Binder design against an anti-sigma factor antagonist from Bacteroidota

The site on this anti-sigma factor antagonist posed a problem of mixed chemistry. Its largely helical surface set leucine, isoleucine and phenylalanine among serines and charged residues, so a binder had to cover nonpolar groups while leaving the polar ones with partners or access to water. All structures and binding outcomes here were estimated by computation, and none was measured.

Target sequence: MNITESKAGEINIVSIEGRLDTTNYGELEHHLSSLTDNDEVQILLDLSQLEYISSSGLRILLMFLKKIKAAEGRFMLCSMSNDIKEIFEISGFINIFEIFDDQEAALK

Starting design, a 93-residue minibinder: SIKEYLQKMISLFERMAKVSPSQKERLYKMIEIVKNAKDTKESFKRALEEIMKHMSEILKAMKLNVSDEFLDLLIELRYPISEIEQLLKEMPN

Computed backbone of the complex, before any changes:
Amino acid sequence: MNITESKAGEINIVSIEGRLDTTNYGELEHHLSSLTDNDEVQILLDLSQLEYISSSGLRILLMFLKKIKAAEGRFMLCSMSNDIKEIFEISGFINIFEIFDDQEAALK
Amino acid sequence: SIKEYLQKMISLFERMAKVSPSQKERLYKMIEIVKNAKDTKESFKRALEEIMKHMSEILKAMKLNVSDEFLDLLIELRYPISEIEQLLKEMPN
Repeated sequence: MNITESKAGEINIVSIEGRLDTTNYGELEHHLSSLTDNDEVQILLDLSQLEYISSSGLRILLMFLKKIKAAEGRFMLCSMSNDIKEIFEISGFINIFEIFDDQEAALK
Repeated sequence: SIKEYLQKMISLFERMAKVSPSQKERLYKMIEIVKNAKDTKESFKRALEEIMKHMSEILKAMKLNVSDEFLDLLIELRYPISEIEQLLKEMPN
């Protein structure tokens, strides 16, 4: 799993490539904790290169959604593949997260 | 068959109710929705839509503090729902 970070105005863009699973969810947790610990709570998670997500990966997303909401921030997701989108639709996550088609839609 | 996958959903909802007793009432309501669905394409689609809405409300009510066991059951739910949705595309009205 590869994680890259960039910034668009006040929004920190975190891009994930590969698989988010039990073997590596801690890498994402570290990146997001680093941002939230420094009061960077405007976060866009770009999922365009995400191929797979496990239950442990979903738990990390829920944990940070809760943490960022408590800090009055904004946690946005974008660019989900059809496979990832199906997981979010079936689980009810589509109504819990702010989800956008791509970065452009999210950054308006 | 669609009915086989509906039974798998019911079983998963029962297991979710054991893992998260505070959501038992809503999970049992979801079981009723599945059991009361009529054997038509429209009825099955409507039942699935209601199920997904109820699932979102469970997550909100738990304030996103869900256990790993609950999340595993959510992932398992993907399979029967996806199979039902595929079968519905082939089903005449």

The binder met the target through its third and fourth helices and the loop between them. Every mutation below was in the binder. Each design was made from, and compared with, the current lead, initially the starting design.

The first design, K60D with L71K, ranked far worse. Binder Lys60 in helix 3 had rested on target Ile96, and Leu71 in helix 4 on target Ser55, Leu58, Arg59 and Phe93. No reliable pose emerged, plausibly because Lys71 brought charge into a largely nonpolar patch beside an arginine, though Asp60 may have contributed.

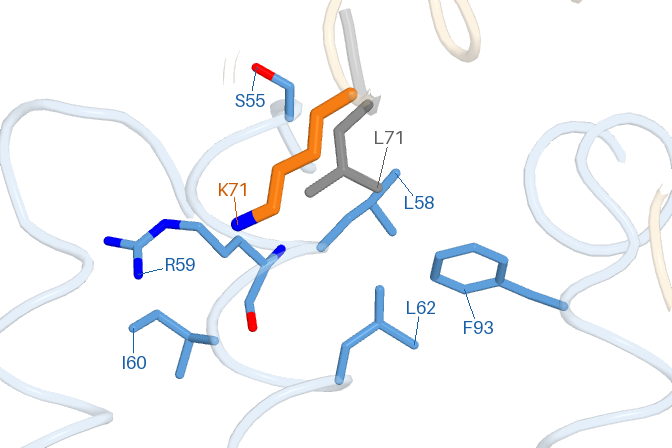
L71K laid onto the earlier pose near target Leu58, Arg59 and Phe93, with the old side chain gray, the new one orange and target residues blue. Here and below, any dashes link polar atoms that lie close in one sampled model; some don't hold up in repeat predictions, and the text doesn't count them.

M55F with L71Y was predicted to impair binding. Binder Met55 in helix 3 had lain against target Ser91, and the variant could not be placed with confidence. Either rigid ring might have fitted poorly where an aliphatic chain had been.

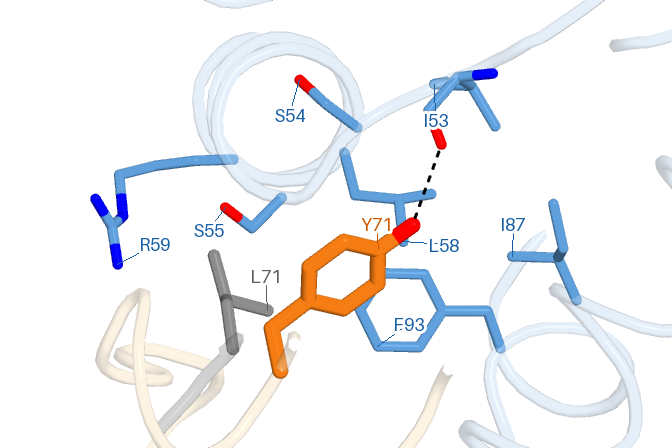
L71Y near target Ser55, Leu58, Arg59 and Phe93.

N65H, in the loop, ranked worse. Binder Asn65 had hydrogen-bonded to target Lys66. The new pose was uncertain, but histidine may have been unable to reproduce the amide's geometry.

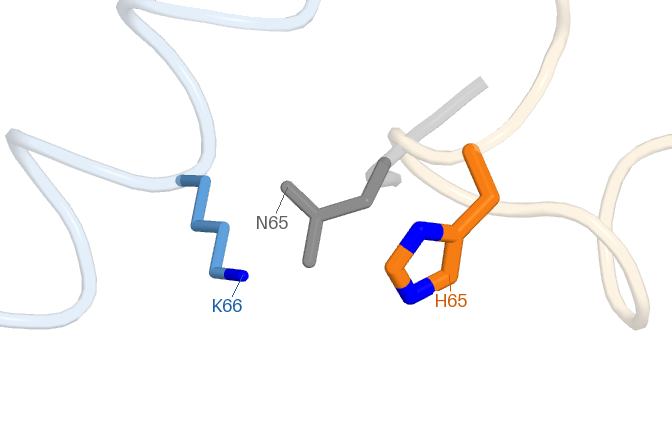
N65H beside target Lys66.

Combining M55R and S82T was predicted to diminish binding. The mutations replaced the methionine on target Ser91 and a helix 4 serine that had hydrogen-bonded to target Glu86. With no dependable model of the complex, the effects of added charge and added branching could not be separated.

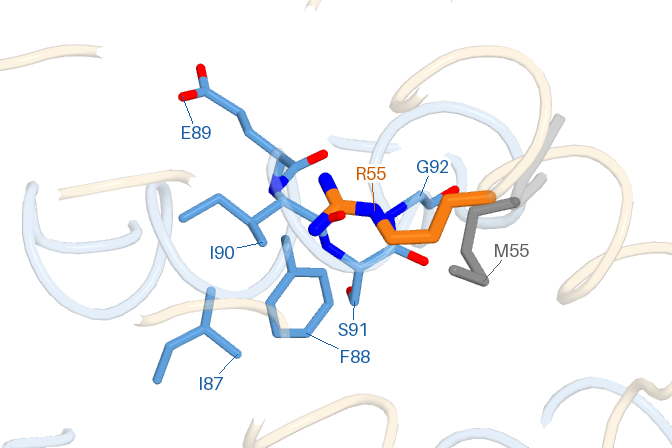
M55R laid onto the earlier pose near target Ile90, Ser91 and Gly92.

A design carrying L64M, N65L and L74I ranked worse. In the binder's loop, Leu64 had nestled among target Leu62, Leu65, Lys66 and Ile96, while Leu74 in helix 4 had covered target Ser91. The binding mode became unclear. Leucine at 65 could not supply the side-chain hydrogen bond to target Lys66, one possible cost among several.

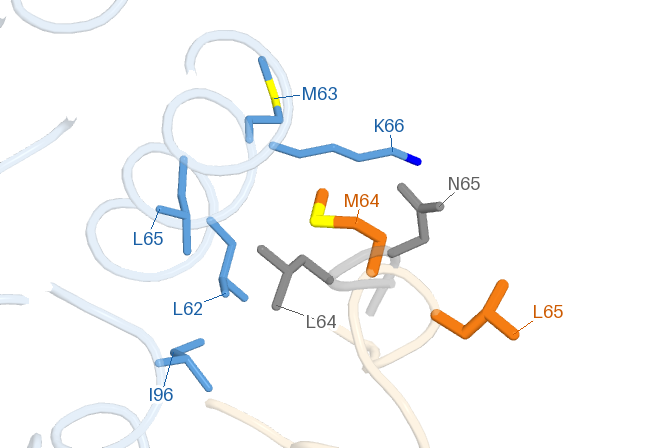
L64M and N65L near target Leu62, Leu65, Lys66 and Ile96.

S56N, K60I and L77S together were predicted to impair binding. Binder Ser56 in helix 3 had hydrogen-bonded to target Asn95 and the backbone of Gly92, Lys60 had met target Ile96, and Leu77 in helix 4 had only grazed target Ile90. No convincing pose remained, and asparagine may have been too long for the serine's bonds.

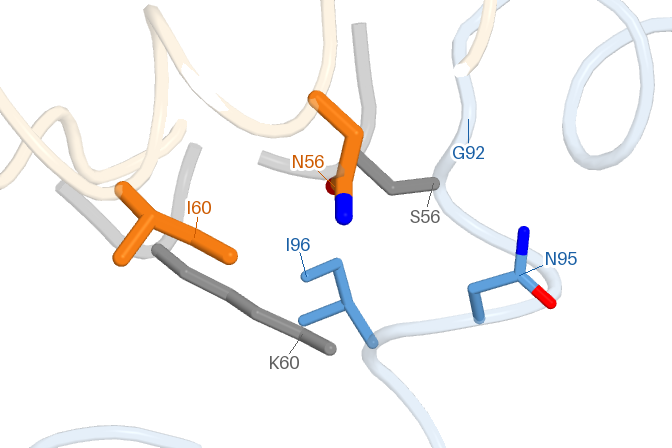
S56N and K60I laid onto the earlier pose near target Gly92, Asn95 and Ile96.

Pairing L59G with L71Y ranked worse, leaving the placement in doubt. Binder Leu59 in helix 3 had covered target Gly92 and Phe93. Glycine removed that side chain and probably loosened the helix, while tyrosine altered the other contact with Phe93.

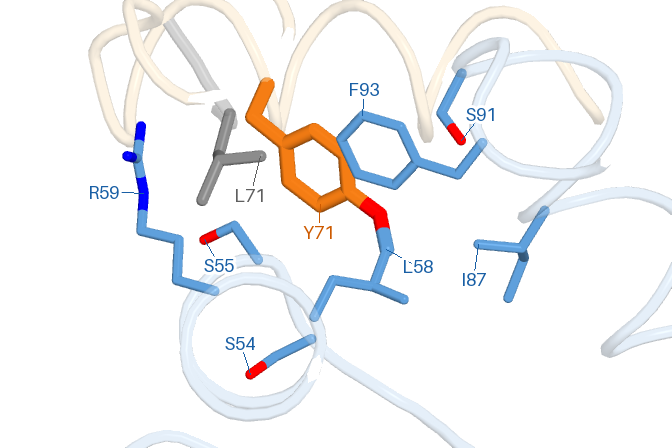
L71Y near target Leu58, Arg59, Ser91 and Phe93.

S56A alone was predicted to diminish binding. Although the resulting pose was unreliable, alanine lacked only the serine's hydroxyl, suggesting that the hydrogen bonds to target Gly92 and Asn95 mattered.

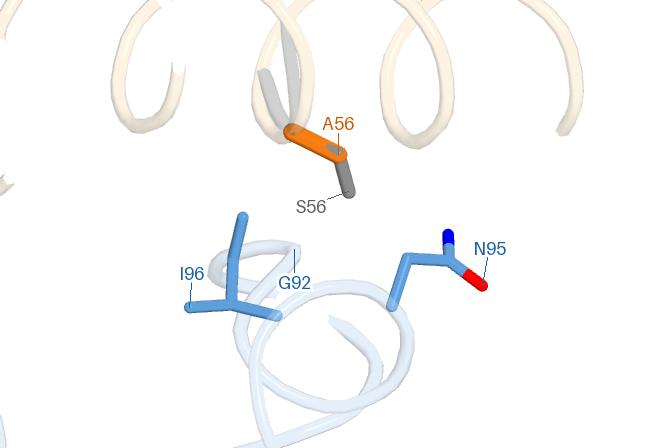
S56A laid onto the earlier pose near target Gly92 and Asn95.

M55Q with E83K ranked far better and became the current lead. Binder Gln55 lay against target Ser91 as methionine had, and position 83 in helix 4 made no consistent target contact before or after. Binder Met52 gained contact with target Glu89, while Ser82 lost its bond to target Glu86. Glutamine may have suited the polar serine, and lysine the acidic target residues in this region, but the contacts did not reveal which mattered.

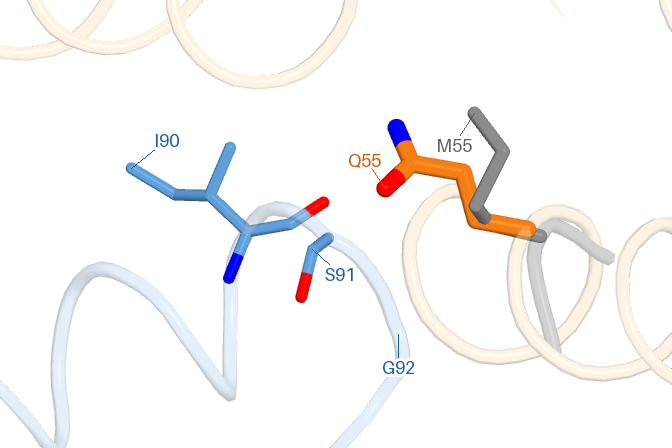
M55Q near target Ile90, Ser91 and Gly92.

M52K with V66L was predicted to impair binding. In helix 3, binder Lys52 kept methionine's contacts with target Glu89 and Ile90 but formed no salt bridge. In the loop, Val66 had brushed target Arg59 and Leu62, and leucine brushed only Leu62. These small differences did not clearly explain the result.

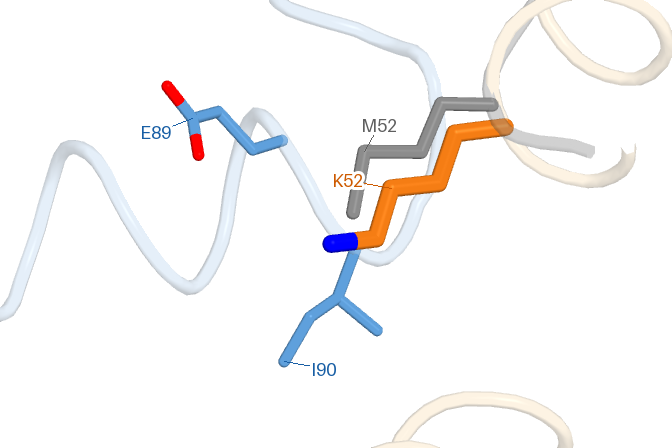
M52K beside target Glu89 and Ile90.

The combination of Q55R, K63G and I75L ranked far worse, with no trustworthy pose. Binder Gln55 had touched target Ser91, loop residue Lys63 had skimmed target Lys66, and Ile75 in helix 4 had sat against target Ser55 and Leu58. Arginine at 55 had again accompanied a decline, although a more flexible loop was another possible cause.

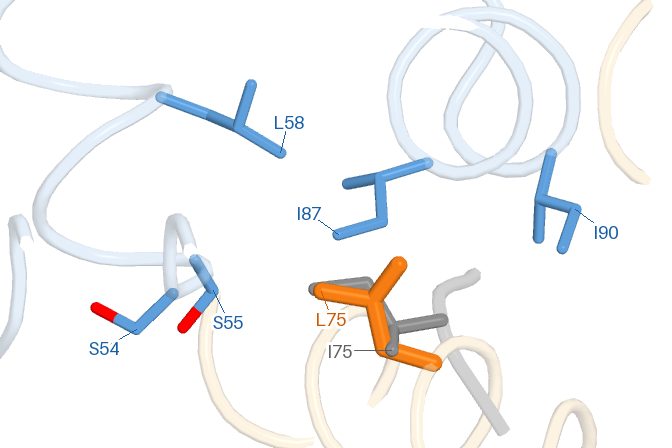
I75L near target Ser55, Leu58 and Ile87.

L71E was predicted to diminish binding greatly. Leucine had fitted against target Ser55, Leu58, Arg59 and Phe93, and without it the model found no clear binding mode. Burying a carboxylate probably cost more than any attraction to Arg59 repaid. Together with the lysine variant, this suggested a site unsuited to either charge.

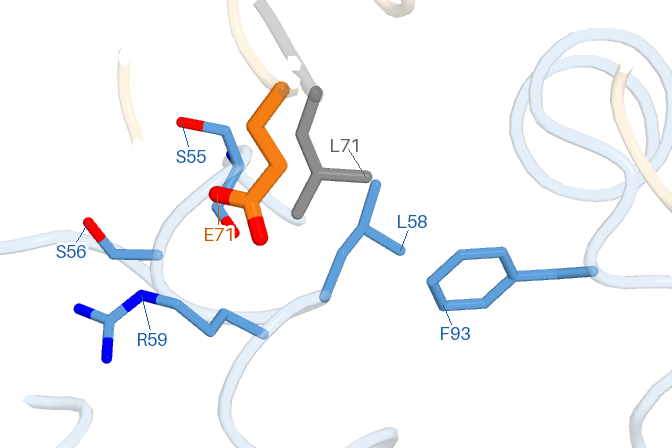
L71E laid onto the earlier pose near target Leu58, Arg59 and Phe93.

D72S, in helix 4, ranked worse. Binder Asp72 had hydrogen-bonded to target Ser55, whereas the shorter serine scarcely reached it. Binder Met52 also lost contact with target Glu89, so the aspartate may have helped to orient the whole binder.

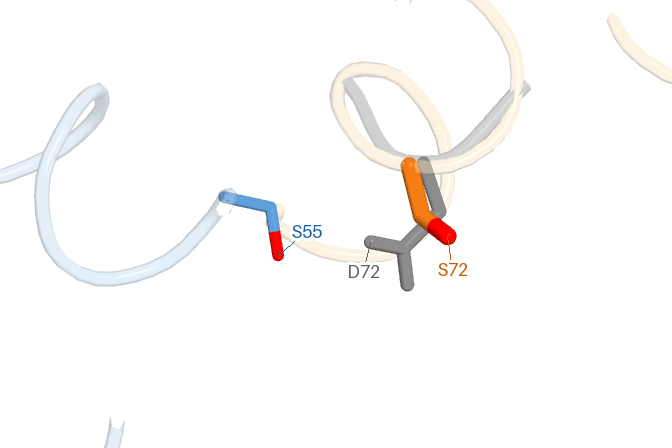
D72S beside target Ser55.

L74V was predicted to impair binding severely. Valine still touched target Ser91, but the binder lost contacts along helix 3: Met52 with target Glu89, Ser56 with the target Gly92 backbone, and Lys60 with target Ile96. A side chain branched close to the backbone may have shifted the helices, which would also fit the earlier design containing L74I.

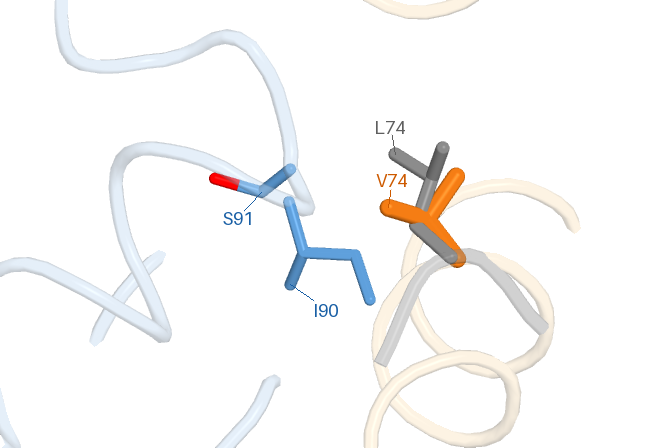
L74V beside target Ile90 and Ser91.

M52I was predicted to boost binding and was carried forward. Binder Met52 had touched target Glu89 and Ile90, while isoleucine kept only Glu89. The contacts did not account for the gain, though a less flexible side chain may have had less freedom to lose on binding.

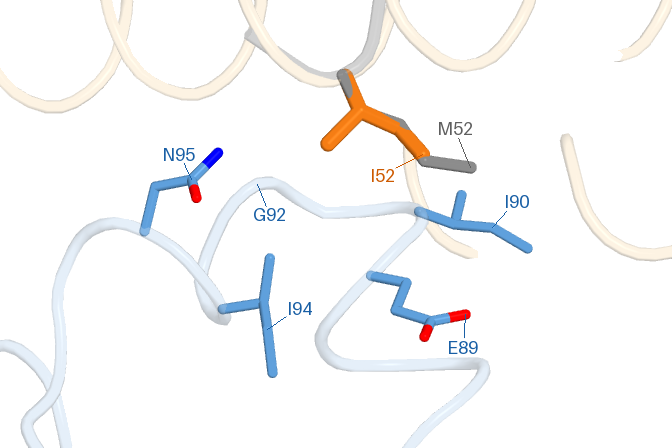
M52I near target Glu89, Ile90 and Gly92.

L77F ranked about the same and was not kept. The ring lay on target Ile90, as binder Leu77 did in the current lead. Binder Gln55 lost contact with target Ser91 and Arg78 with target Ile90, perhaps offsetting any benefit from the larger side chain.

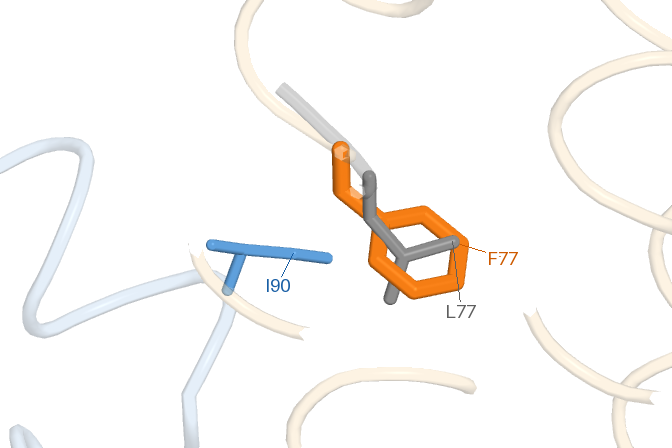
L77F beside target Ile90.

Together, K60R, I75L and K89R were predicted to improve binding, and this design became the current lead. Binder Arg60 stayed on target Ile96 and added a hydrogen bond to the target Asn95 backbone. Leu75 retained target Ser55 and Leu58 and also reached Ile87. Position 89 in helix 4 had no lasting target contact as either residue. Both new contacts were plausible contributors, but neither was isolated, and I75L had also appeared in a design that ranked far worse.

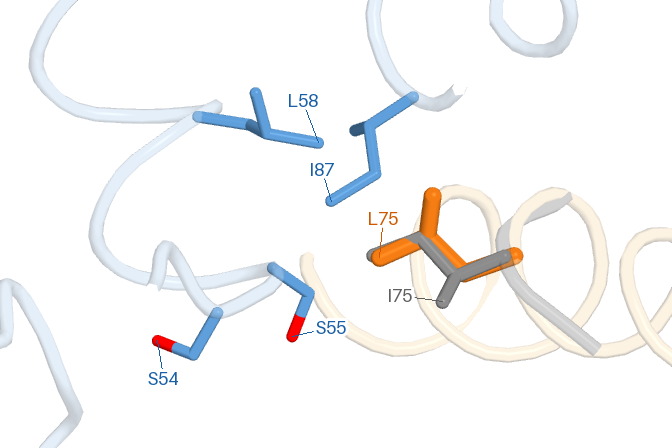
I75L near target Ser55, Leu58 and Ile87.

S56R, L64Y and D72V together ranked far worse, and no credible pose was found. The mutations removed the binder's serine that bonded to target Gly92 and Asn95 and its aspartate that bonded to target Ser55. They also put a ring where leucine had met target Leu62, Leu65 and Lys66. Lost hydrogen bonds and crowding could both have contributed.

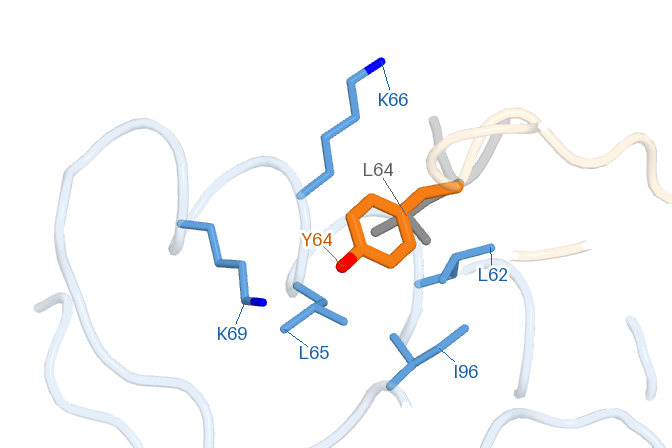
L64Y near target Leu62, Leu65 and Lys66.

The best design overall carried M52I, M55Q, K60R, I75L, E83K and K89R. It ranked far better than the start, and its interface was modelled with confidence.

Final sequence: SIKEYLQKMISLFERMAKVSPSQKERLYKMIEIVKNAKDTKESFKRALEEIIKHQSEILRAMKLNVSDEFLDLLLELRYPISKIEQLLREMPN

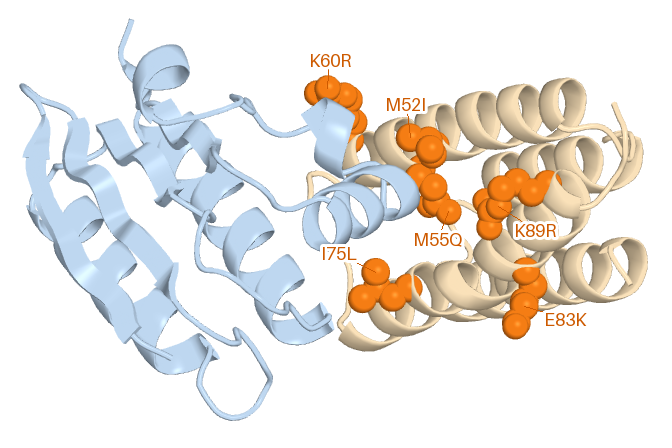
The final complex, with the target pale blue, the binder pale orange and the side chains that differ from the start as orange spheres.

The predictions favored a leucine-rich binder face: Leu59 and Leu71 on target Phe93, Leu64 on target Leu62 and Leu65, Leu74 on target Ser91, and Leu75 on target Leu58 and Ile87. Around it, they favored hydrogen bonds from binder Ser56 to target Gly92 and Asn95, Asn65 to target Lys66, and Asp72 to target Ser55. Binder Asp68 and Arg78 formed salt bridges with target Arg59 and Glu86, and Ile81 covered target Ile90, though these three were never varied.

Isoleucine was preferred to methionine at binder position 52, whereas support for Gln55, Arg60, Leu75 and Lys83 came only from combined mutations. The predictions argued most clearly against charge at 71, valine at 74, and replacing the hydrogen-bonding side chains at 56, 65 and 72. Tyrosine at 71 and arginine at 55 also looked unfavorable, though neither was tried alone.